# An antibody Fv against the cystatin domain of histidine-rich glycoprotein

Target, the cystatin domain of human histidine-rich glycoprotein: VSPTDCSAVEPEAEKALDLINKRRRDGYLFQLLRIADAHLDRVENTTVYYLVLDVQESDCSVLSRKYWNDCEPPDSRRPSEIVIGQCKVIATRHSHESQDLRVIDFNCTTSSVSSALA

Starting Fv: VH: QVQLQESGPGLVKPSQTLSLTCSFSGFSVSDPKFLLGWIRQPSGKGLEWLAHINYKDKKRYNPSLKSRLTISKDTSKNQVSLKITSVTAADTAVYFCAHRGKVGYSLDYWGQGTLVTVSS VL: DIQMTQSTSSLSASVGDRVTITCRASQSVGKGLNWYQQKPGKAVKLLIYYASYLQSGVPSRFSGSGSGTDYTLTISSLQQEDFATYFCQQAASRAPTFGQGTKLEIK

Computed backbone of the complex, before any changes:
């Protein structure tokens, strides 16, 4: 497993988050704030991605079926619902199929960042 | 290589409409990560976000100025424009366009700014 | 709106000094906090994003820290080219807001 430049895996991170959002059933779609860490391993015809993604809930419900990048942060006038988190992700892609990223496993943790006065 | 350049009138009379254009290269208005915003800075003061627009023409405006602002993009020219109606001396500022160049909400690339003075 | 406050508007320092600039948010913005450098007549430059991460091409003497409501930008050994105005910006909401700026001047 080798570290890689986080900018080099931006397409994979974005797709992985889209797939994670599709498996979620309540709350708001996560948006990608940054790629906190990225490692990859090449095993035969498969690239394995180990990603750590910093995320924030957007203004779109998970039920909207939207792509997360089409959503925006919540309205700052009602800040009590700002939720941030981190998702640790394992994803794979076969070298013979350029579009078939699959999320093998993920774990997201979240917390509210609202102020004490909100 | 991402580059942005603001273009504006320099001098505008009170009550008129201020029109600004951002020309850019190194990215496209059609890119799903496209987000371009306008920020202004009155002389000796801080920065104030005005508006932004994404690739699907979704627009957001500073709520305190929303009634006076219009942001638009021109896909064929790869340009974004901002109009501010009914200007006063308070609208005198340097105007910047800026682009989100990565995932997240940082403004990675800025133009050099264009000064607009509102004066009789 | 989330108000961003830089309580120090101007700061004098000498080359080689360690300089700390502070920023306070009116409510928690978590790690959604960026720092920018502005020099007259120049494009604004992103220095730090996500509270503590250094933008590509920015010297390692710059660092950021903080979480919640209180944030700092530190320049570990001030260089001549670092005299500028520094702004914080919250990126936790759809209406980004900036601090008033801290001008760093030669002592």
């Amino acid at each position: 497993v080798s570290p890689t430049d986080c900018s080099a895996v931006e397409p994979e991170a974005e797709k992985a988050l889209d797939l994670i959002n599709k498996r979620r059933r309540d709350g708001y779609l996560f948006q990608l704030l940054r790629i906190a860490d990225a490692h990859l391993d090449r095993v035969e015809n498969t690239t394995v991605y180990y990603l750590v993604l910093d995320v924030q809930e957007s203004d779109c419900s998970v039920l909207s079926r939207k792509y997360w990048n089409d959503c925006e942060p919540p309205d700052s006038r009602r800040p009590s619902e700002i939720v941030i988190g981190q998702c640790k992700v394992i994803a794979t892609r076969h070298s013979h199929e350029s579009q078939d990223l699959r999320v093998i496993d993920f774990n997201c943790t979240t917390s509210s960042v609202s102020s004490a006065l909100a | 290589q991402v580059q942005l350049q603001e273009s504006g009138p320099g001098l505008v009379k009170p009550s008129q409409t201020l029109s600004l254009t951002c020309s850019f290269s190194g990215f496209s208005v059609s890119d799903p990560k496209f987000l371009l915003g306008w920020i202004r800075q009155p002389s000796g003061k801080g920065l104030e976000w005005l508006a932004h627009i994404n690739y699907k023409d979704k627009k957001r405006y500073n709520p305190s100025l929303k009634s006076r602002l219009t942001i638009s993009k021109d896909t064929s020219k790869n340009q974004v424009s901002l109009k501010i109606t009914s200007v006063t001396a308070a609208d005198t500022a340097v105007y910047f366009c800026a682009h989100r160049g990565k995932v997240g909400y940082s403004l990675d690339y800025w133009g050099q700014g264009t000064l607009v003075t509102v004066s009789s | 709106d989330i108000q961003m406050t830089q309580s120090t508007s101007s700061l004098s320092a000498s080359v080689g000094d360690r300089v700390t600039i502070t920023c306070r948010a009116s409510q928690s913005v978590g790690k959604g906090l960026n720092w920018y450098q502005q020099k007259p007549g120049k494009a604004v430059k992103l220095l730090i994003y996500y509270a503590s991460y250094l933008q590509s091409g920015v010297p390692s003497r710059f660092s950021g820290s903080g979480s919640g409501t209180d944030y700092t930008l530190t320049i570990s050994s001030l260089q001549q080219e670092d005299f500028a105005t520094y702004f914080c910006q919250q990126a936790a909401s759809r209406a980004p807001t900036f601090g008033q700026g801290t001008k760093l001047e030669i002592k």

The site combines a strand carrying Leu32, Leu33 and Arg34 with an acidic, proline-containing stretch around Asp70, Glu72 and Pro73. Glu10, Glu14 and Asp59 add further negative charge. Binder residues take the prefix H: (heavy) or L: (light), target residues take none, and numbering is sequential along each chain.

All structures and outcomes here are computed predictions, and none comes from an assay. Each trial alters the best design so far, the incumbent, and its changes carry forward only if it ranks higher.

## The acidic surface and the Leu32–Arg34 strand

What happens with arginine in place of H:Lys56, glutamate in place of H:Lys102 and tyrosine in place of L:Ala92?

Prediction: The variant ranks lower. H:Lys56 forms a salt bridge with Asp70, H:Lys102 has no consistent partner, and L:Ala92 grazes Pro73, Pro74 and Ile82. The variant cannot be placed reliably, so charge repulsion from glutamate or crowding by tyrosine remains conjecture.

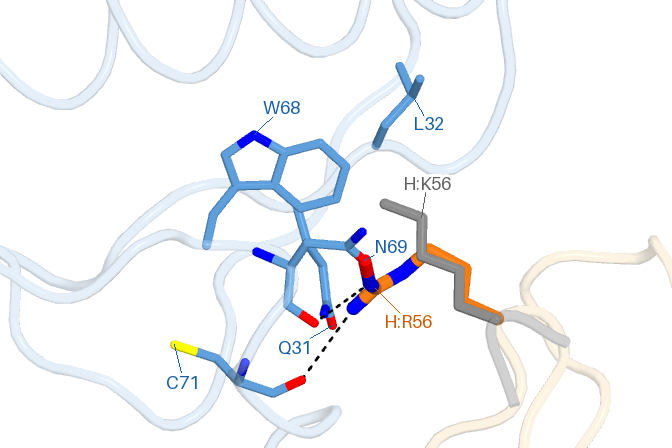
Arginine (orange) in place of H:Lys56 (gray), with target Trp68 and Asn69 in blue and the old binder overlaid on the new pose. Throughout, dashed lines are the polar contacts of just the one model drawn; the text follows the consensus of the predictions, so the two can differ.

What about threonine in place of H:Arg100, arginine in place of H:Val103 and isoleucine in place of L:Arg94?

Prediction: This is probably inferior by the score. The original residues supply, respectively, a hydrogen bond to Asn69, nonpolar contact with Leu32 and Trp68, and a salt bridge to Asp59. Any of these could matter, but the new arrangement is uncertain.

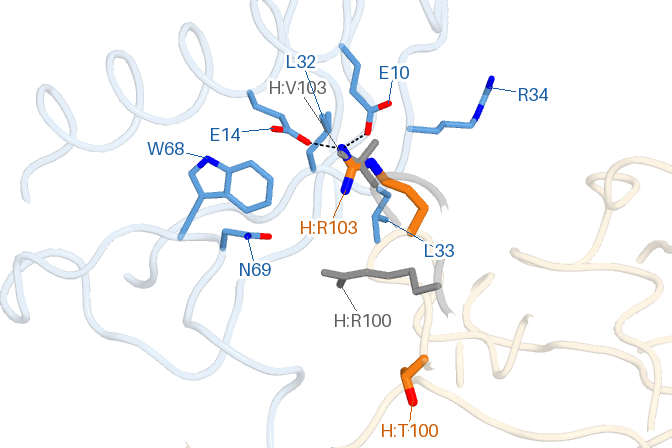
Arginine in place of H:Val103 and threonine in place of H:Arg100, with Leu32, Trp68 and Asn69.

How do histidine in place of H:Tyr55, valine in place of H:Tyr105 and tryptophan in place of L:Tyr49 fare?

Prediction: Together they are expected to hurt. The tyrosines lie against Asp70, Pro73 and Arg34, respectively, and the first also hydrogen-bonds to its partner. Resizing all three may spoil the fit, though no dependable structure shows how.

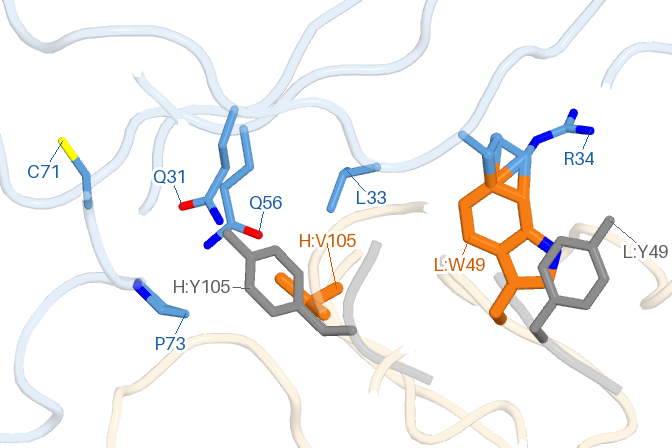
Valine in place of H:Tyr105 and tryptophan in place of L:Tyr49, with Arg34 and Pro73.

What follows from isoleucine in place of H:Tyr105, glutamine in place of L:Tyr53 and tyrosine in place of L:Arg94?

Prediction: This ranks higher and becomes the incumbent. H:Ile105 meets Leu33 instead of Pro73, while L:Gln53 preserves the hydrogen bond to Arg34. L:Tyr94 gives up the Asp59 salt bridge but rests on Asp75 and pairs its backbone with those of Pro74 and Ser76. That pairing may steady the target loop, although no change is isolated.

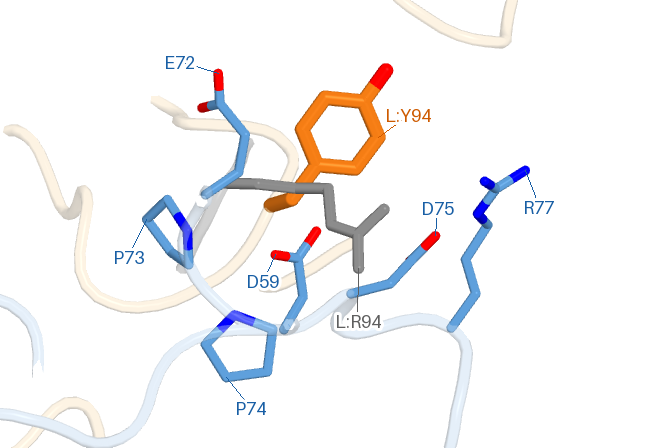
Tyrosine in place of L:Arg94, with Asp59, Pro74 and Asp75.

Where do isoleucine in place of H:Leu35, isoleucine in place of H:Val103 and leucine in place of L:Gln53 lead?

Prediction: Modelled binding is essentially unchanged. H:Ile35 loses a marginal contact with Glu72, and H:Ile103 keeps Glu10 and Leu32 while exchanging Glu14 for Arg34. L:Leu53 still touches Arg34, but its side chain cannot hydrogen-bond. A new salt bridge from H:Lys102 to Glu14 may offset the losses.

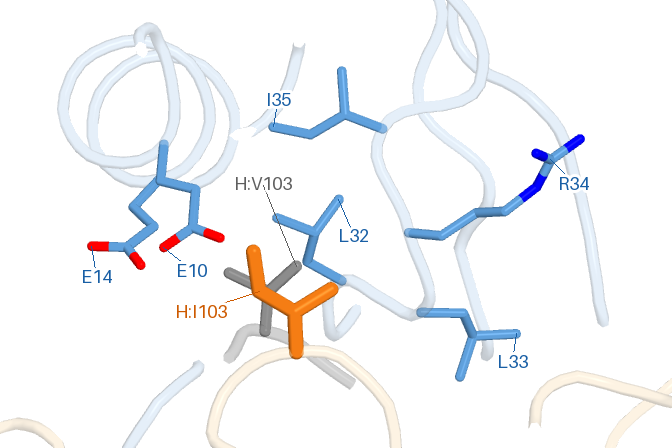
Isoleucine in place of H:Val103, with Glu10, Leu32 and Arg34.

## The Pro74–Ile82 region and its surroundings

What is the effect of tyrosine in place of L:Ser93 with arginine in place of L:Tyr94?

Prediction: The pair is superior by the score and carries forward. L:Tyr93 trades serine's backbone-directed hydrogen bonds for packing against Pro74, Ser76 and Ile82. L:Arg94 bridges to Asp59 and Glu72 while retaining the backbone bond to Pro74. A broad ring beside a positive charge plausibly suits this partly nonpolar, partly acidic surface.

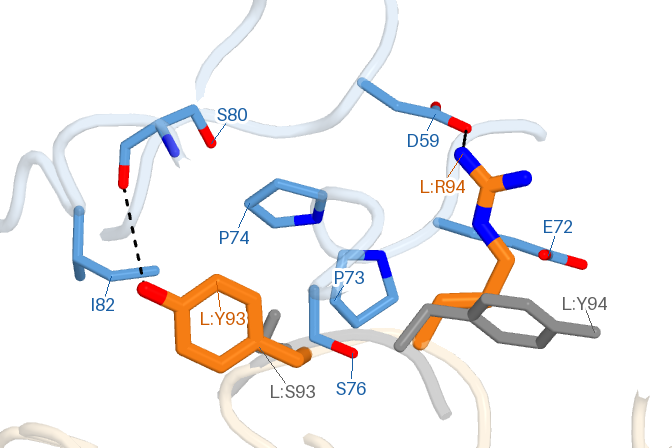
Tyrosine in place of L:Ser93 and arginine in place of L:Tyr94, with Asp59, Glu72, Pro74 and Ile82.

How about valine in place of H:Lys58, isoleucine in place of H:Val103 and methionine in place of L:Gln53?

Prediction: The variant ranks about level. H:Lys58 only brushes the target here, so valine probably sacrifices little. H:Ile103 extends to Ile35, while L:Met53 stays against Arg34 without the hydrogen bond.

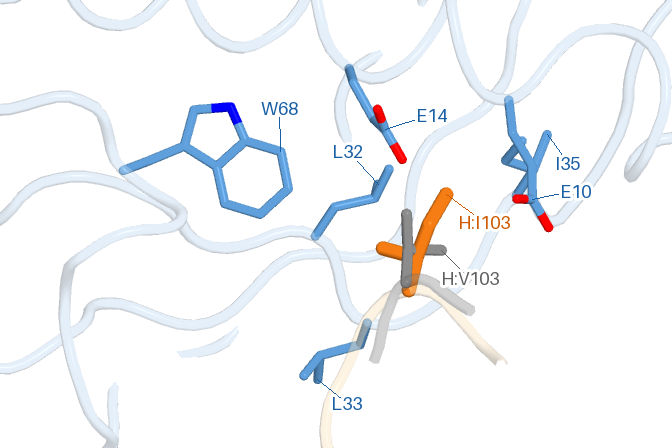
Isoleucine in place of H:Val103, with Glu10, Glu14, Leu32 and Ile35.

What comes of valine in place of L:Gln27 and glutamine in place of L:Ala92?

Prediction: Computed binding is reduced. L:Val27 gains contact with Ala116 and Leu117, and L:Gln92 adds a side-chain hydrogen bond to Gln56 alongside the backbone one. However, L:Gln53 loses its bond to Arg34 and L:Tyr93 leaves Pro74. Those losses, or the cost of burying a polar amide, may outweigh the gains.

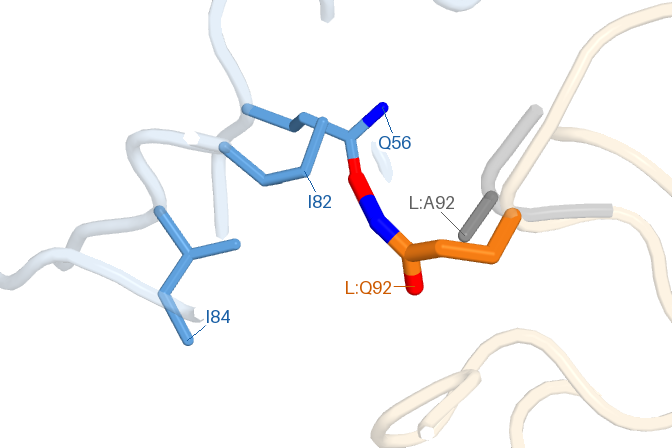
Glutamine in place of L:Ala92, with Gln56, Ile82 and Ile84.

How do serine in place of H:Pro32, leucine in place of L:Ala92 and serine in place of L:Tyr93 compare?

Prediction: They roughly tie with the incumbent. H:Ser32 keeps the bond to Asn69, which uses the binder's backbone. L:Leu92 reaches nonpolar Leu33 and Val113, whereas the small L:Ser93 gives up Pro74 and Ile82. Packing gained and lost may cancel.

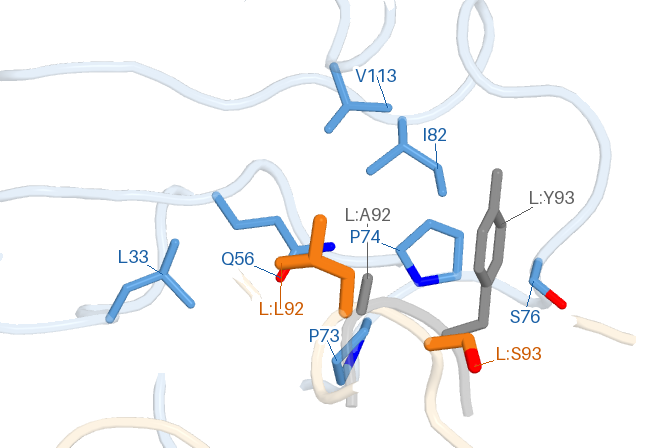
Leucine in place of L:Ala92 and serine in place of L:Tyr93, with Leu33, Ser76, Ile82 and Val113.

## Heavy-chain contacts around Leu32, Asn69 and Asp70

What results from glutamine in place of H:Arg100, asparagine in place of H:Val103 and glutamine in place of L:Tyr93?

Prediction: The design ranks far lower. In the incumbent, H:Arg100 bonds to Asn69, H:Val103 nestles against Glu10, Glu14 and Leu32, and L:Tyr93 covers Pro74, Ser76 and Ile82. Neutral amides may replace that charge and nonpolar surface poorly, but no trustworthy pose emerges to locate the damage.

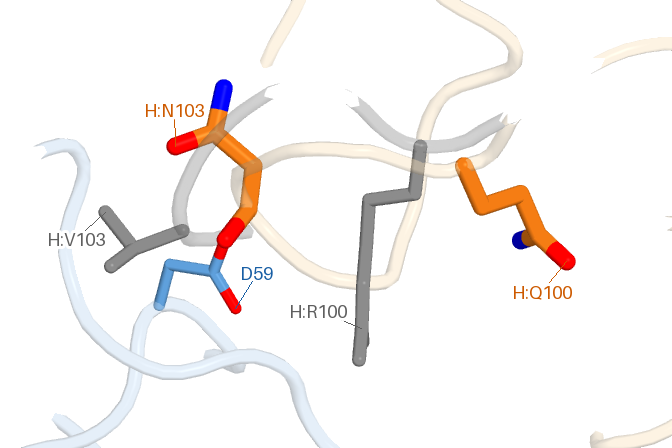
Asparagine in place of H:Val103 and glutamine in place of H:Arg100, with Asp59 and the old binder overlaid on the new pose.

What does lysine in place of H:Tyr55 do alone?

Prediction: Expected binding stays about the same. A salt bridge to Asp70 replaces tyrosine's hydrogen bond and packing there, and H:Pro32 loses its bond to Asn69. Asp70 appears to accept either a hydroxyl donor or a positive charge.

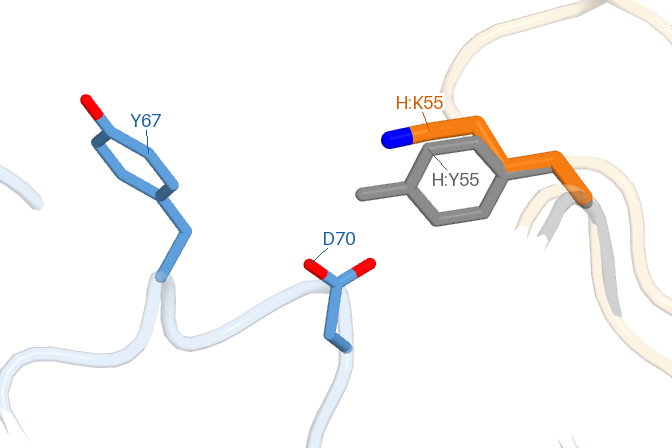
Lysine in place of H:Tyr55, with Tyr67 and Asp70.

What about isoleucine in place of H:Val103, glutamine in place of H:Ile105 and leucine in place of L:Ala92?

Prediction: Modelled binding is greatly improved, giving a new incumbent. H:Ile103 keeps valine's partners, H:Gln105 contacts Pro73 instead of Leu33, and the intervening H:Gly104 gains a backbone bond with Leu33. L:Leu92 adds nonpolar contact with Ile82 and Val113. Both H:Ile103 and L:Leu92 also occur in level trials, so the gain may depend on glutamine or on the combination.

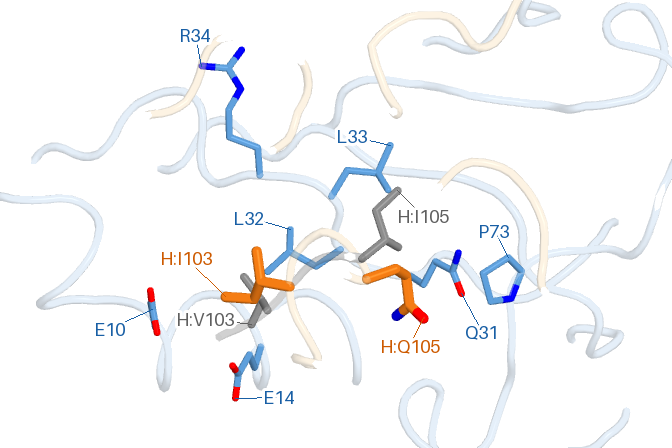
Isoleucine in place of H:Val103 and glutamine in place of H:Ile105, with Leu32, Leu33 and Pro73.

## Around Asp59, Glu72 and Arg34

How does tryptophan in place of L:Arg94 fare?

Prediction: It is expected neither to help nor to hurt. The Asp59 salt bridge goes, but the ring spreads over Glu72, Pro73 and Asp75, and backbone pairing extends from Pro74 to Ser76. These contacts seem to compensate for the lost charge.

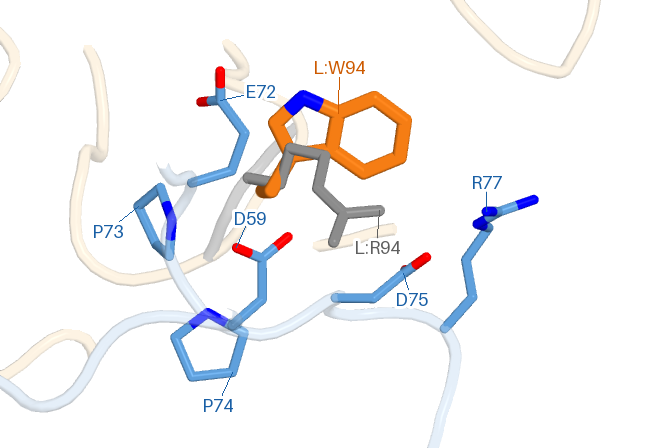
Tryptophan in place of L:Arg94, with Asp59, Glu72, Pro73 and Asp75.

What happens with arginine in place of H:Lys58, arginine in place of H:Gln105 and tryptophan in place of L:Gln27?

Prediction: The set is inferior by the score. H:Arg58 loses lysine's salt bridge to Glu72 and sits near the target's positive Lys66, while H:Arg60 also loses its Glu72 bridge. These electrostatic costs may outweigh H:Arg105's new hydrogen bonds to Gln31 and Gln56 and L:Trp27's added contact with Ser80.

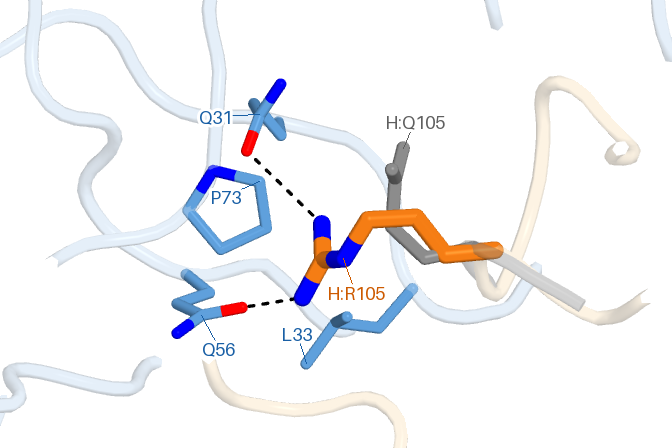
Arginine in place of H:Gln105, with Gln31, Gln56 and Pro73.

Where do arginine in place of H:Lys33 and histidine in place of H:Arg60 leave the design?

Prediction: Its rank hardly moves. H:Arg33 lacks lysine's salt bridge to Glu14, and H:His60 offers a hydrogen bond to Glu72 where arginine bridges both Asp59 and Glu72. Those charge pairs may contribute little, or gains elsewhere, including a bond from L:Gln53 to Arg34, may compensate.

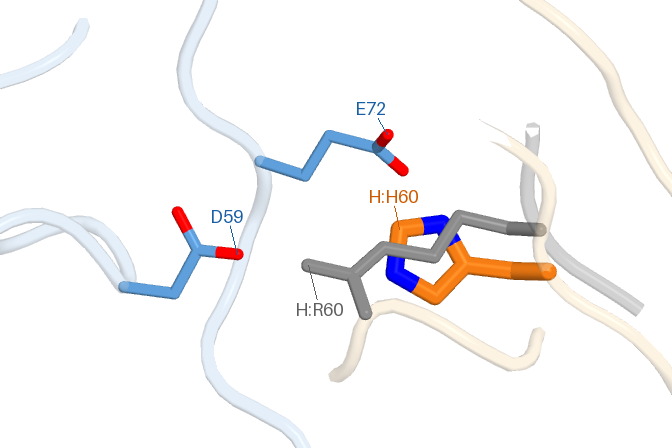
Histidine in place of H:Arg60, with Asp59 and Glu72.

What is the effect of threonine in place of L:Gln53?

Prediction: It ranks slightly higher and is kept. In this incumbent glutamine merely rests against Arg34, whereas threonine hydrogen-bonds to it, and L:Tyr49 also gains contact with Arg34. The shorter polar side chain may seat that arginine a little better.

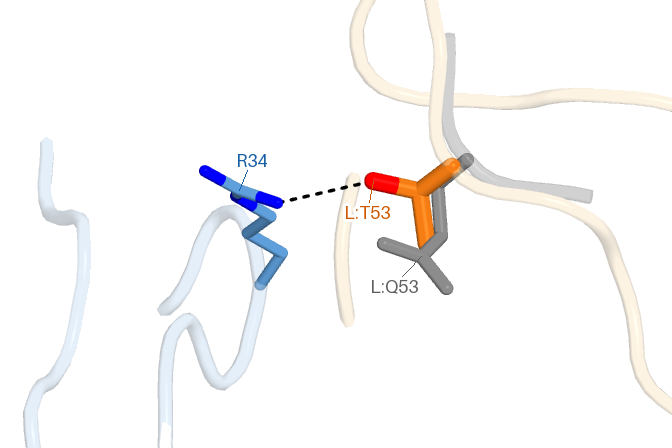
Threonine in place of L:Gln53, with Arg34.

What follows from aspartate in place of H:Lys58 and tyrosine in place of H:Arg60?

Prediction: Computed binding is about unchanged. Both positions lose their salt bridges, leaving H:Asp58 skimming Asp70 and H:Tyr60 lying against Glu72. H:Arg100 picks up a bridge to Glu72, suggesting that neighbouring positive residues can cover for one another.

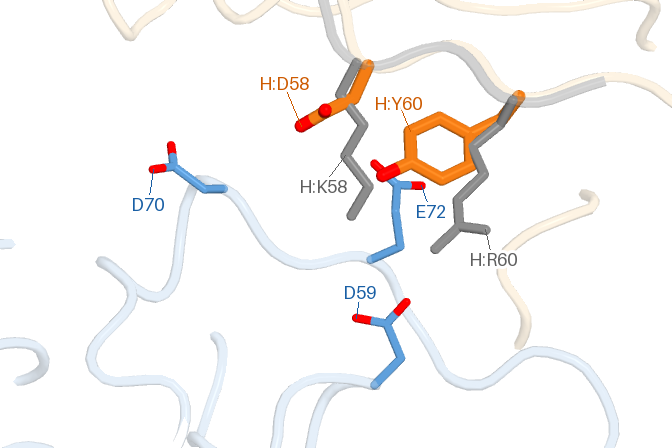
Aspartate in place of H:Lys58 and tyrosine in place of H:Arg60, with Asp59, Asp70 and Glu72.

How do arginine in place of H:Tyr55, tyrosine in place of H:Arg60 and leucine in place of L:Tyr93 compare?

Prediction: They rank roughly alongside the incumbent. H:Arg55 forms a salt bridge to Asp70 as H:Lys56 loses its own, and H:Arg100 again bridges to Glu72, which H:Tyr60 only leans on. L:Leu93 keeps Ser76 but drops Asp75, Arg77 and Ile82. The contacts do not explain why this costs so little.

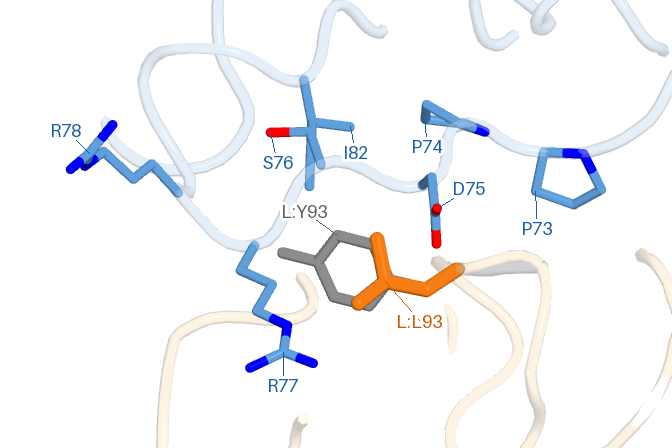
Leucine in place of L:Tyr93, with Asp75, Ser76, Arg77 and Ile82.

## The whole interface

The best design is the incumbent that gains L:Thr53, and it ranks far higher than the start. It also differs from the start at H:Ile103, H:Gln105, L:Leu92 and L:Tyr93.

Its sequence: VH: QVQLQESGPGLVKPSQTLSLTCSFSGFSVSDPKFLLGWIRQPSGKGLEWLAHINYKDKKRYNPSLKSRLTISKDTSKNQVSLKITSVTAADTAVYFCAHRGKIGQSLDYWGQGTLVTVSS VL: DIQMTQSTSSLSASVGDRVTITCRASQSVGKGLNWYQQKPGKAVKLLIYYASTLQSGVPSRFSGSGSGTDYTLTISSLQQEDFATYFCQQALYRAPTFGQGTKLEIK

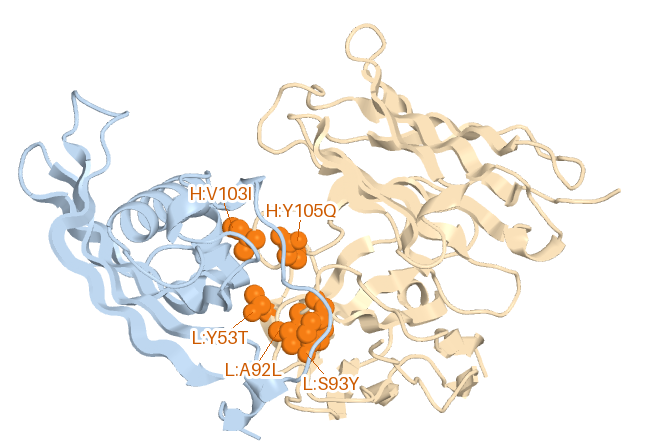
The final complex, with the target pale blue, the binder pale orange and side chains that differ from the start as orange spheres.

What does this target want from a binder?

Along the Leu32–Arg34 strand, the predictions favor a branched nonpolar residue at H:103, backbone pairing through H:Gly104, and tyrosines at L:49 and L:50. Threonine at L:53 adds a slight edge, the only gain traced to a single change. In combination, they favor glutamine at H:105 against Pro73, leucine at L:92 against Ile82 and Val113, and tyrosine at L:93 along the Ser76 loop. At L:94, arginine and tryptophan serve about equally, both pairing with the Pro74 backbone.

Around Asp59, Asp70 and Glu72, the favored designs present positive charges and hydrogen-bond donors, although H:55, H:58 and H:60 each tolerate some substitution. The predictions discourage combinations that remove H:Arg100 while making H:103 polar or charged, put tyrosine or glutamine at L:92, or bring a positive charge near the target's Lys66. Each of those cautions rests on several changes made together.